# Redesigning a nanobody against a Micromonospora PASTA domain-containing protein

The target is a PASTA domain-containing protein from Micromonospora, possibly just one domain of it: MPVPPLAGLPQATAEGLLTRLGLAYRVVYRPSELPPGTVVGTEPEAGTSVSTDDEVLLIISQADSPTGASPTTPSPTVTSTP

The starting nanobody, numbered sequentially like the target: QVQLVETGGGLVQAGGSLRLSCAASGSTSSLVFMGWFRQAPGKEREFVATIFDDGTYIYYADSVKGRFTISRDNGKNMVYLQMHSLKPEDTAIYYCAALYIDEDNEGYFKYYWGQGTQVTVSS

Every structure and outcome here is a computational prediction, and nothing was measured in an assay.

## Candidate 1

For this binder, Y59Q+I101Y was predicted to help binding. In CDR2, Y59 had rested against the target's A12 and T13, whereas the slimmer glutamine lay against P10 and A12. In CDR3, I101 had only grazed the target's L21, and the larger tyrosine packed against it. The binder's D54 lost its salt bridge to the target's R20. Either change could have supplied the gain, and the pair became the template.

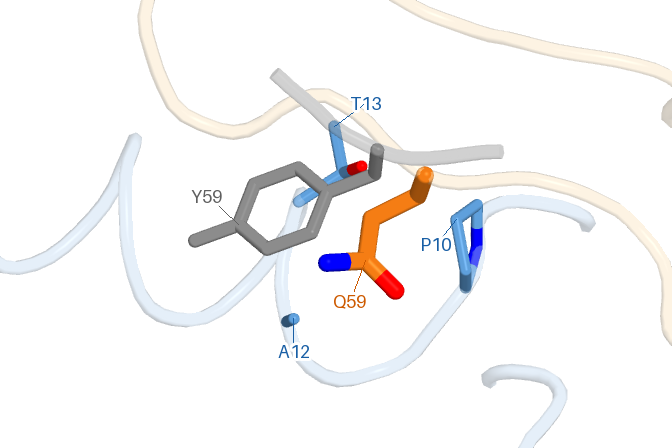
Y59Q beside the target's P10, A12 and T13, with the old side chain gray, the new one orange and target residues blue. In every panel, a dashed line is a polar contact in that particular model; the text goes by what most predictions agree on, which may be fewer bonds.

## Candidate 2

Judged against the template, the predicted hold of Y57S+Q59Y+D104S+G107A was neither firmer nor looser. S57 gave up the tyrosine's contact with the target's G16, Y59 returned to A12 and T13, and A107 settled against P2. Position 104 stayed clear. The pose shifted, restoring the binder's D54 salt bridge but breaking its T50 hydrogen bond to the target's T13. Gains and losses may have cancelled, and the template stayed.

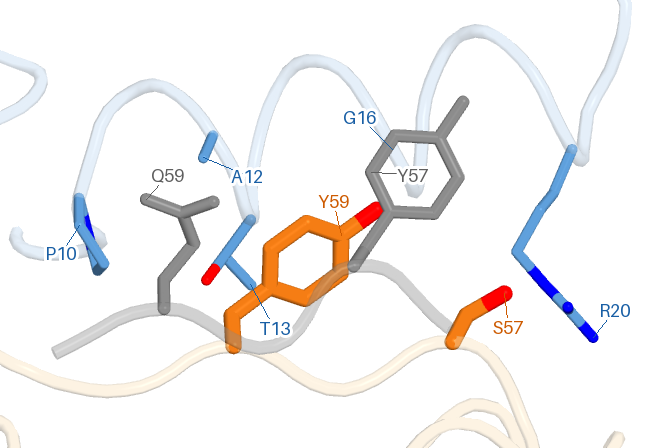
Q59Y and Y57S with the target's P10, A12, T13, G16 and R20.

## Candidate 3

Against the template, Y101H+E106Q+G107S+F109W likely tied on binding. Tryptophan has a ring NH that phenylalanine lacks, and W109 hydrogen-bonded to the backbone of the target's P2 while trading contact with V3 for L17. S107 also leaned on P2. However, H101 let go of the target's L21 and Q106 made no lasting contact, which perhaps offset those additions. None of the changes was kept.

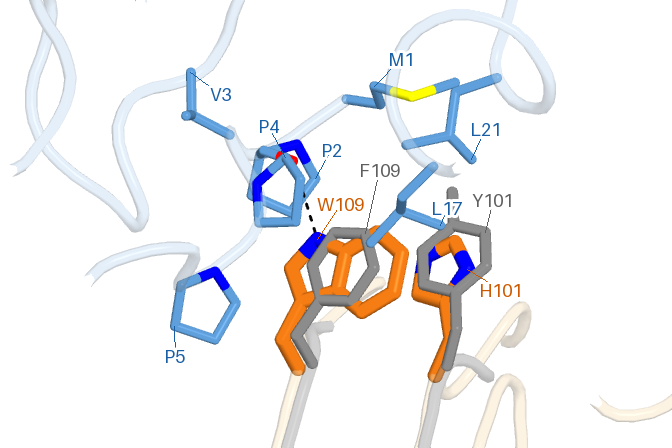
F109W and Y101H near the target's M1 to P5, L17 and L21.

## Candidate 4

The computed result for F33L+Y57N+G107D+F109W was tighter binding. W109 again bonded to the backbone of the target's P2, lying against P2, P4, P5, L17 and L21. N57 exchanged the tyrosine's packing on the target's G16 for a hydrogen bond to the A12 backbone, and D107 moved against P2. In CDR1, L33 only brushed the L9 and T13 that phenylalanine had covered.

The backbone hydrogen bonds were a plausible source of the gain, though neither was tested alone. This became the template.

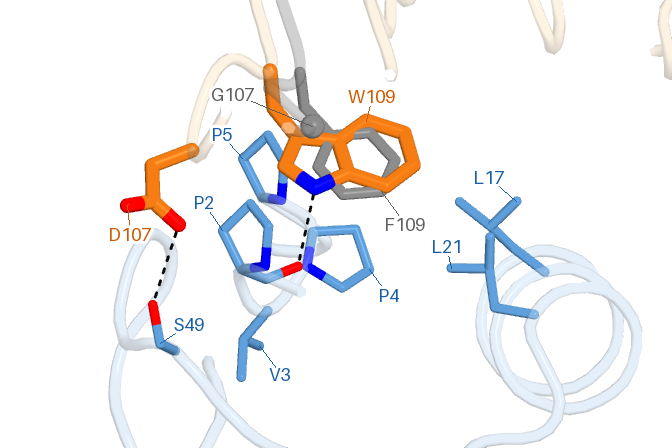
F109W and G107D with the target's P2 to P5, L17 and L21.

## Candidate 5

The model said F52L+Q59Y+W109F weakened the interface. L52 kept the contacts with the target's G16 and L17, while Y59 lost P10. F109 still spread over the target's N-terminal prolines but lost L17 and could not bond to the P2 backbone. The binder's N57 hydrogen bond vanished too. Extra packing elsewhere apparently did not make up for those bonds, and the template stood.

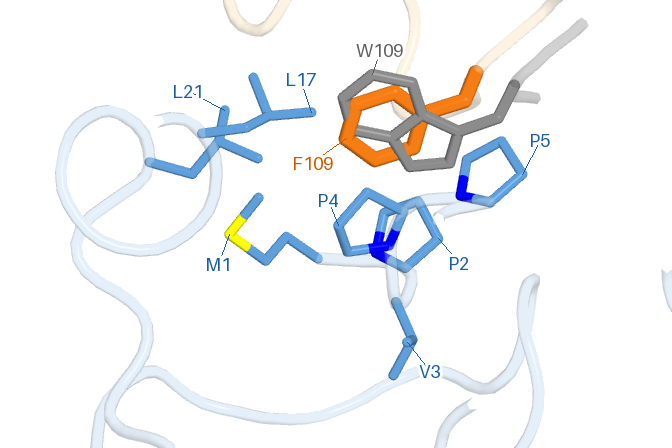
W109F against the target's M1 to P5, L17 and L21.

## Candidate 6

For this binder, D53Q+Y108G was predicted to be binding-neutral. Neutral Q53 dropped the salt bridge to the target's R20, but the binder's neighboring D54 took it over and its T56 added a hydrogen bond. CDR2 seemed to have more than one way of meeting that arginine. Y108 had only skimmed the target's P2, so glycine removed little contact. The template was retained.

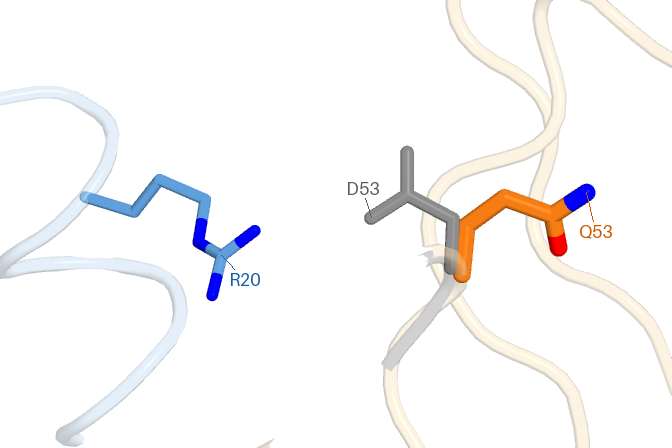
D53Q beside the target's R20.

## Candidate 7

Compared with the template, T50S+Y101F was expected to hold the target about as firmly. Serine kept threonine's hydroxyl and its hydrogen bond to the target's T13. F101 stayed on the target's P2 but lost the tyrosine's contact with M1. Neither the methyl at 50 nor the hydroxyl at 101 looked essential, and the template did not change.

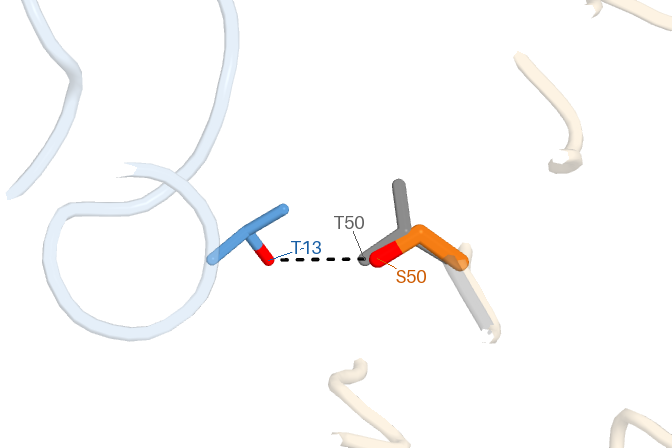
T50S beside the target's T13, with the old binder laid onto the new pose.

## Candidate 8

Against the template, S30G+D104N+Y111W likely won on binding. Positions 30 and 104 had no lasting target contact before or after. In CDR3, W111 preserved the tyrosine's packing and backbone hydrogen bond at the target's P5, and its broader ring also reached L9. That added hydrophobic contact was the most visible explanation, although indirect effects of the other changes could not be excluded. All three entered the template.

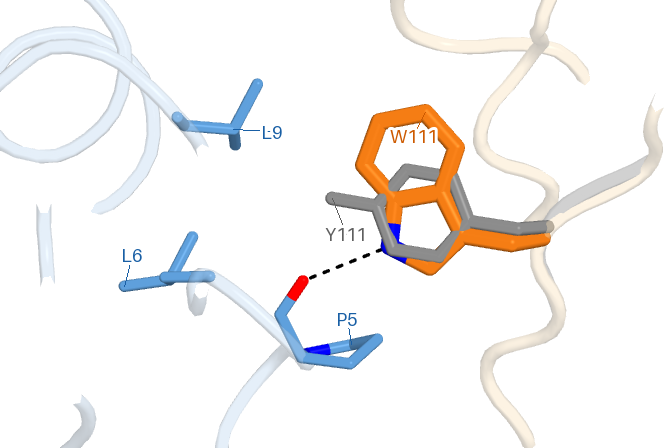
Y111W with the target's P5, L6 and L9.

## Candidate 9

Weaker binding was computed for D53S+N57T+Y108G+W109F. S53 left the target's R20, T57 lost the hydrogen bond to the A12 backbone, and F109 lost both the P2 backbone bond and the L17 contact. G108, like the tyrosine, hardly met the target. Since changing 53 and 108 had been tolerated in candidate 6, suspicion fell mainly on 57 and 109. The template was kept.

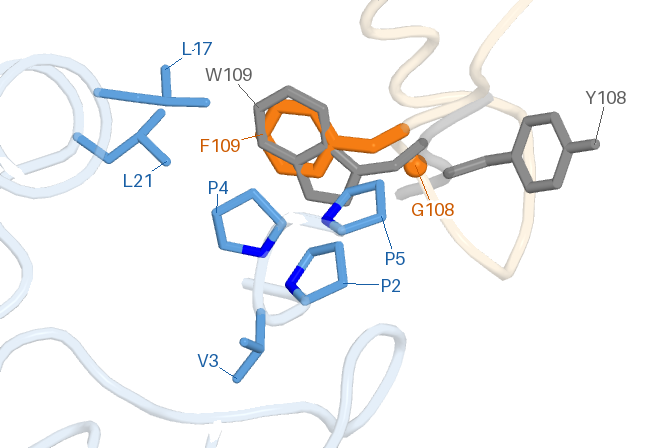
W109F and Y108G near the target's P2 to P5, L17 and L21.

## Candidate 10

According to the model, L31I+N57S+Y108G weakened the interface. Position 31 stayed off the target, and 108 remained at the fringe of its P2. The clearest difference was at 57, where serine appeared too short to replace asparagine's hydrogen bond to the target's A12 backbone. The binder's F52 gained contact with the target's T13, but the candidate was set aside.

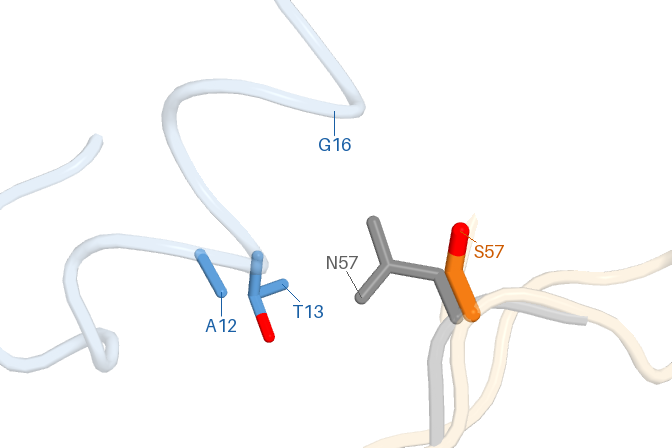
N57S with the target's A12, T13 and G16.

## Candidate 11

For this binder, G55D+N57S+Y108G was predicted to hinder binding severely. S57 again lacked the bond to the target's A12 and merely brushed R20. D55 made no stable contact, and G108 remained marginal. The binder even gained a salt bridge from D54 to the target's R20, so the contacts did not explain why the drop exceeded that of candidate 10. The template stayed.

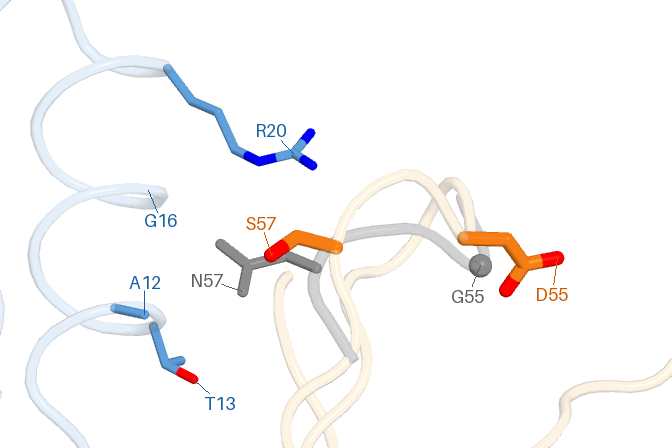
N57S and G55D near the target's A12, T13, G16 and R20.

## Candidate 12

Judged against the template, I58T+E106P had a looser predicted hold. Neither position had steady target contact in either form, and the binder's Y108 actually gained packing on the target's P2. The contacts offered no explanation. Proline might have restricted CDR3, or threonine might have supported CDR2 less well. Neither change was adopted.

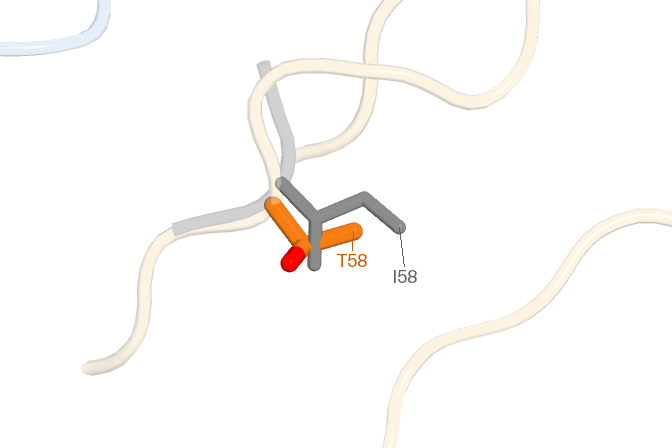
I58T, with no target residue close enough to be drawn.

## Candidate 13

F52H+W111V likely lost to the template on binding, and by a wide margin. H52 stayed on the target's G16 and L17 and bonded to the T13 backbone, but left R20. Small V111 scarcely reached the target's P5, giving up both the backbone hydrogen bond and L9. The binder's W109 also slipped off the target's L17. Losing the large ring at 111 was a plausible cause, though H52 may have contributed. The template stood.

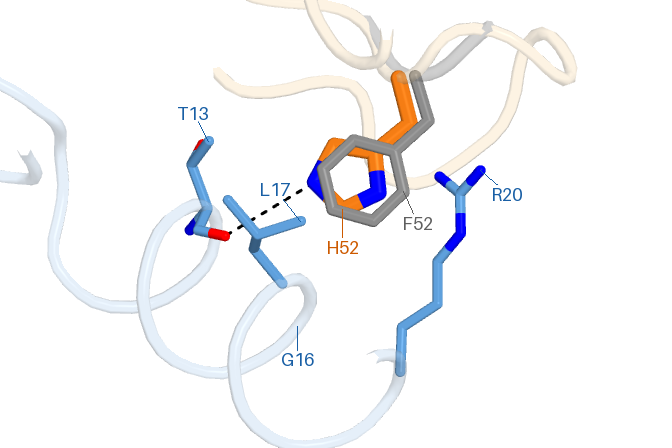
F52H against the target's T13, G16, L17 and R20.

## Candidate 14

The calculation for F52I+Q59I gave weaker binding. I52 still met the target's G16, L17 and R20, and I59 still met P10, A12 and T13, although the binder's W109 lost the target's L17. With the same neighbors at both changed sites, shape or polarity may have mattered: branched isoleucine offers neither a flat ring nor an amide. The template was retained.

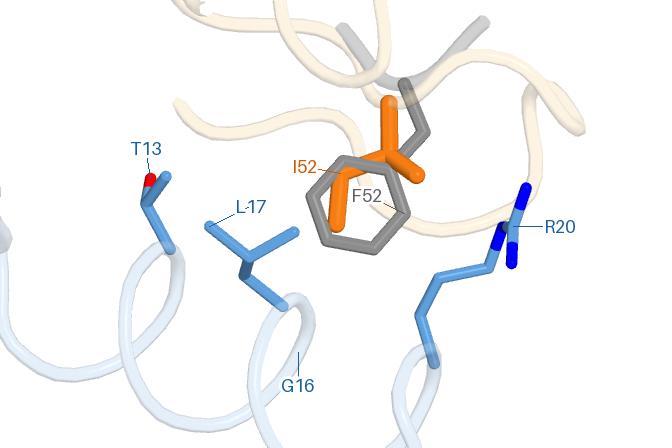
F52I beside the target's T13, G16, L17 and R20, with the old binder laid onto the new pose.

## Candidate 15

The model said G55D+K110L left the interface intact. Neither position engaged the target before or after, and the template carried on. The tie suggested that G55D alone was an unlikely explanation for the large drop in candidate 11.

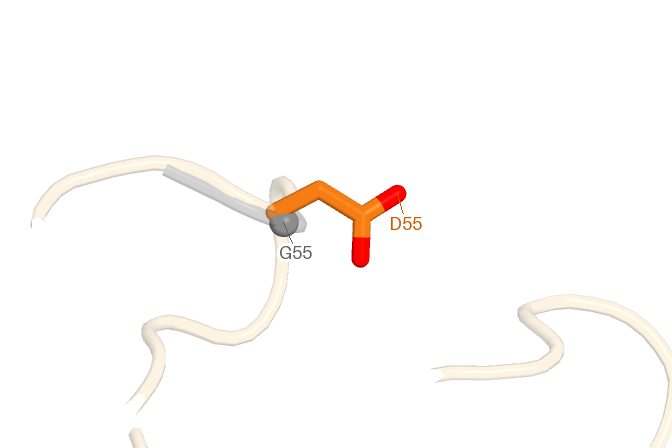
G55D, with no target residue near enough to be drawn.

## Candidate 16

For this binder, V32D+D107W+W109F was expected to hinder binding greatly. D32 formed a salt bridge with the target's R20, which valine had only grazed. W107 covered the target's M1 and P2, while the binder's Y101 lost both. F109 once more lacked the P2 backbone bond and the L17 contact. The new contacts apparently could not replace the old ones, and a charge near the target's L17 may have been costly. Nothing was carried forward.

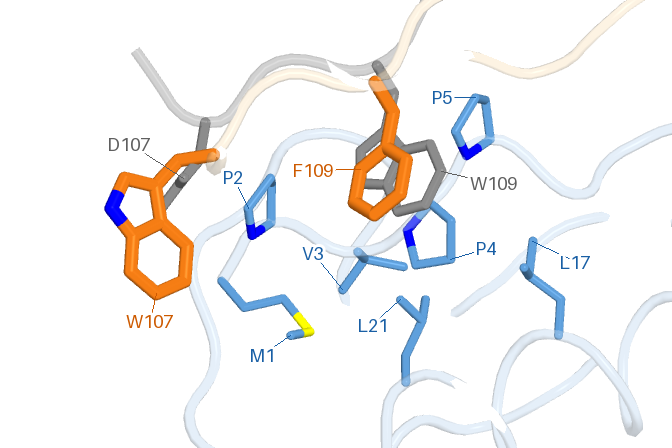
W109F and D107W with the target's M1 to P5, L17 and L21.

## Candidate 17

Next to the template, the predicted hold of T50I+D53N+L99A+D107N was far looser. No reliable pose emerged, so the new contacts were unknown. The changes removed the hydroxyl that had bonded to the target's T13, the charge paired with R20 and the leucine resting on P5, and altered a slight contact with P2. The blame could not be divided, and the template stayed.

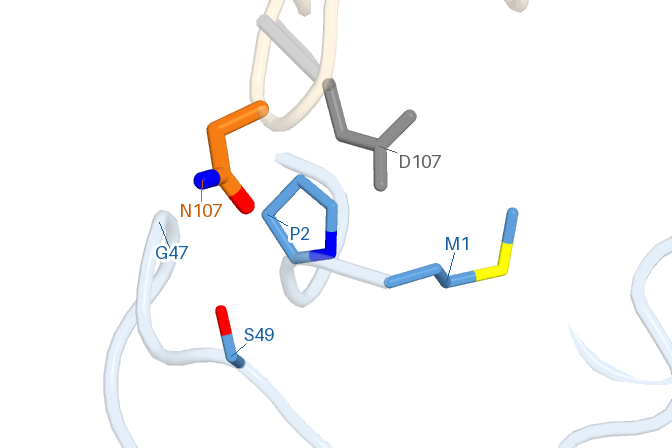
D107N near the target's M1 and P2, with the variant laid onto the earlier design's pose.

## Candidate 18

Against the template, V32W+T50M+Q59L+W109I likely lost heavily on binding. Again the model could not place the binder with confidence. M50 and I109 lacked the groups that had hydrogen-bonded to the target's T13 and P2, L59 replaced the amide beside P10 and A12, and W32 added bulk near L17 and R20. Any of these might have disrupted the fit, and none was kept.

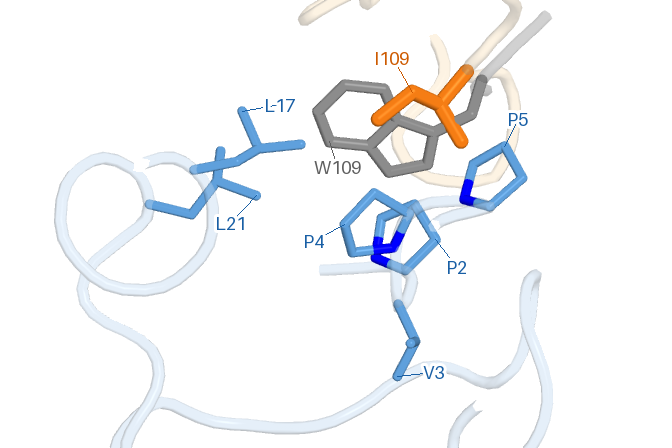
W109I with the target's P2 to P5, L17 and L21.

## Candidate 19

Much weaker binding was computed for F52S+N57R+D107A+Y108H. S52 abandoned the ring's packing on the target's G16, L17 and R20. R57 lost the A12 backbone bond and brought a positive charge close to the target's R20, where repulsion would be expected. Positions 107 and 108 still only skimmed the target's P2, so the CDR2 changes were the likelier culprits. The template remained.

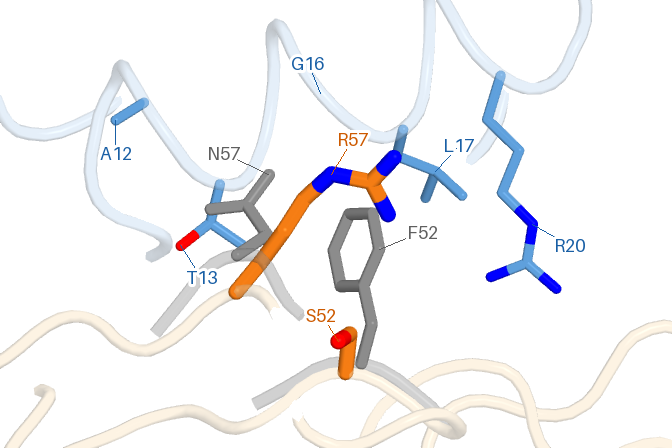
F52S and N57R beside the target's A12, T13, G16, L17 and R20.

## What this target wants from a binder

The best design was candidate 8, with a confidently modelled interface and far better predicted binding than the start. It had accumulated S30G+F33L+Y57N+Y59Q+I101Y+D104N+G107D+F109W+Y111W.

Its sequence: QVQLVETGGGLVQAGGSLRLSCAASGSTSGLVLMGWFRQAPGKEREFVATIFDDGTNIQYADSVKGRFTISRDNGKNMVYLQMHSLKPEDTAIYYCAALYYDENNEDYWKWYWGQGTQVTVSS

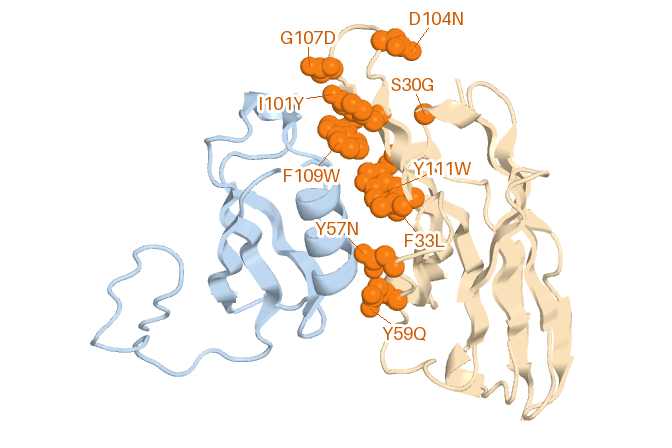
The final complex, with the target pale blue, the binder pale orange and the side chains that differ from the start as orange spheres.

The predictions favored large aromatics in CDR3 that both cover the target's proline-rich N-terminus and hydrogen-bond to its backbone. W109 did this at P2 while reaching the helix residues L17 and L21, and W111 did it at P5 while reaching L9. The binder's L99 added packing on the target's P5, and its Y101 on M1 and P2.

Along the target's helix, they favored a small hydroxyl side chain at binder position 50 for T13, phenylalanine at 52 over G16, L17 and R20, and asparagine at 57 for the A12 backbone. The binder's Q59 and framework F47 covered the target's P10. An acidic partner for the target's R20 was a recurring feature, but D54 could stand in for D53.

The changes to avoid, as far as grouped changes could show, were shrinking either tryptophan, replacing F52 or N57, removing the hydroxyl at 50 and placing positive charge near the target's R20. Added salt bridges or peripheral packing did not rescue predicted binding once those core contacts were gone.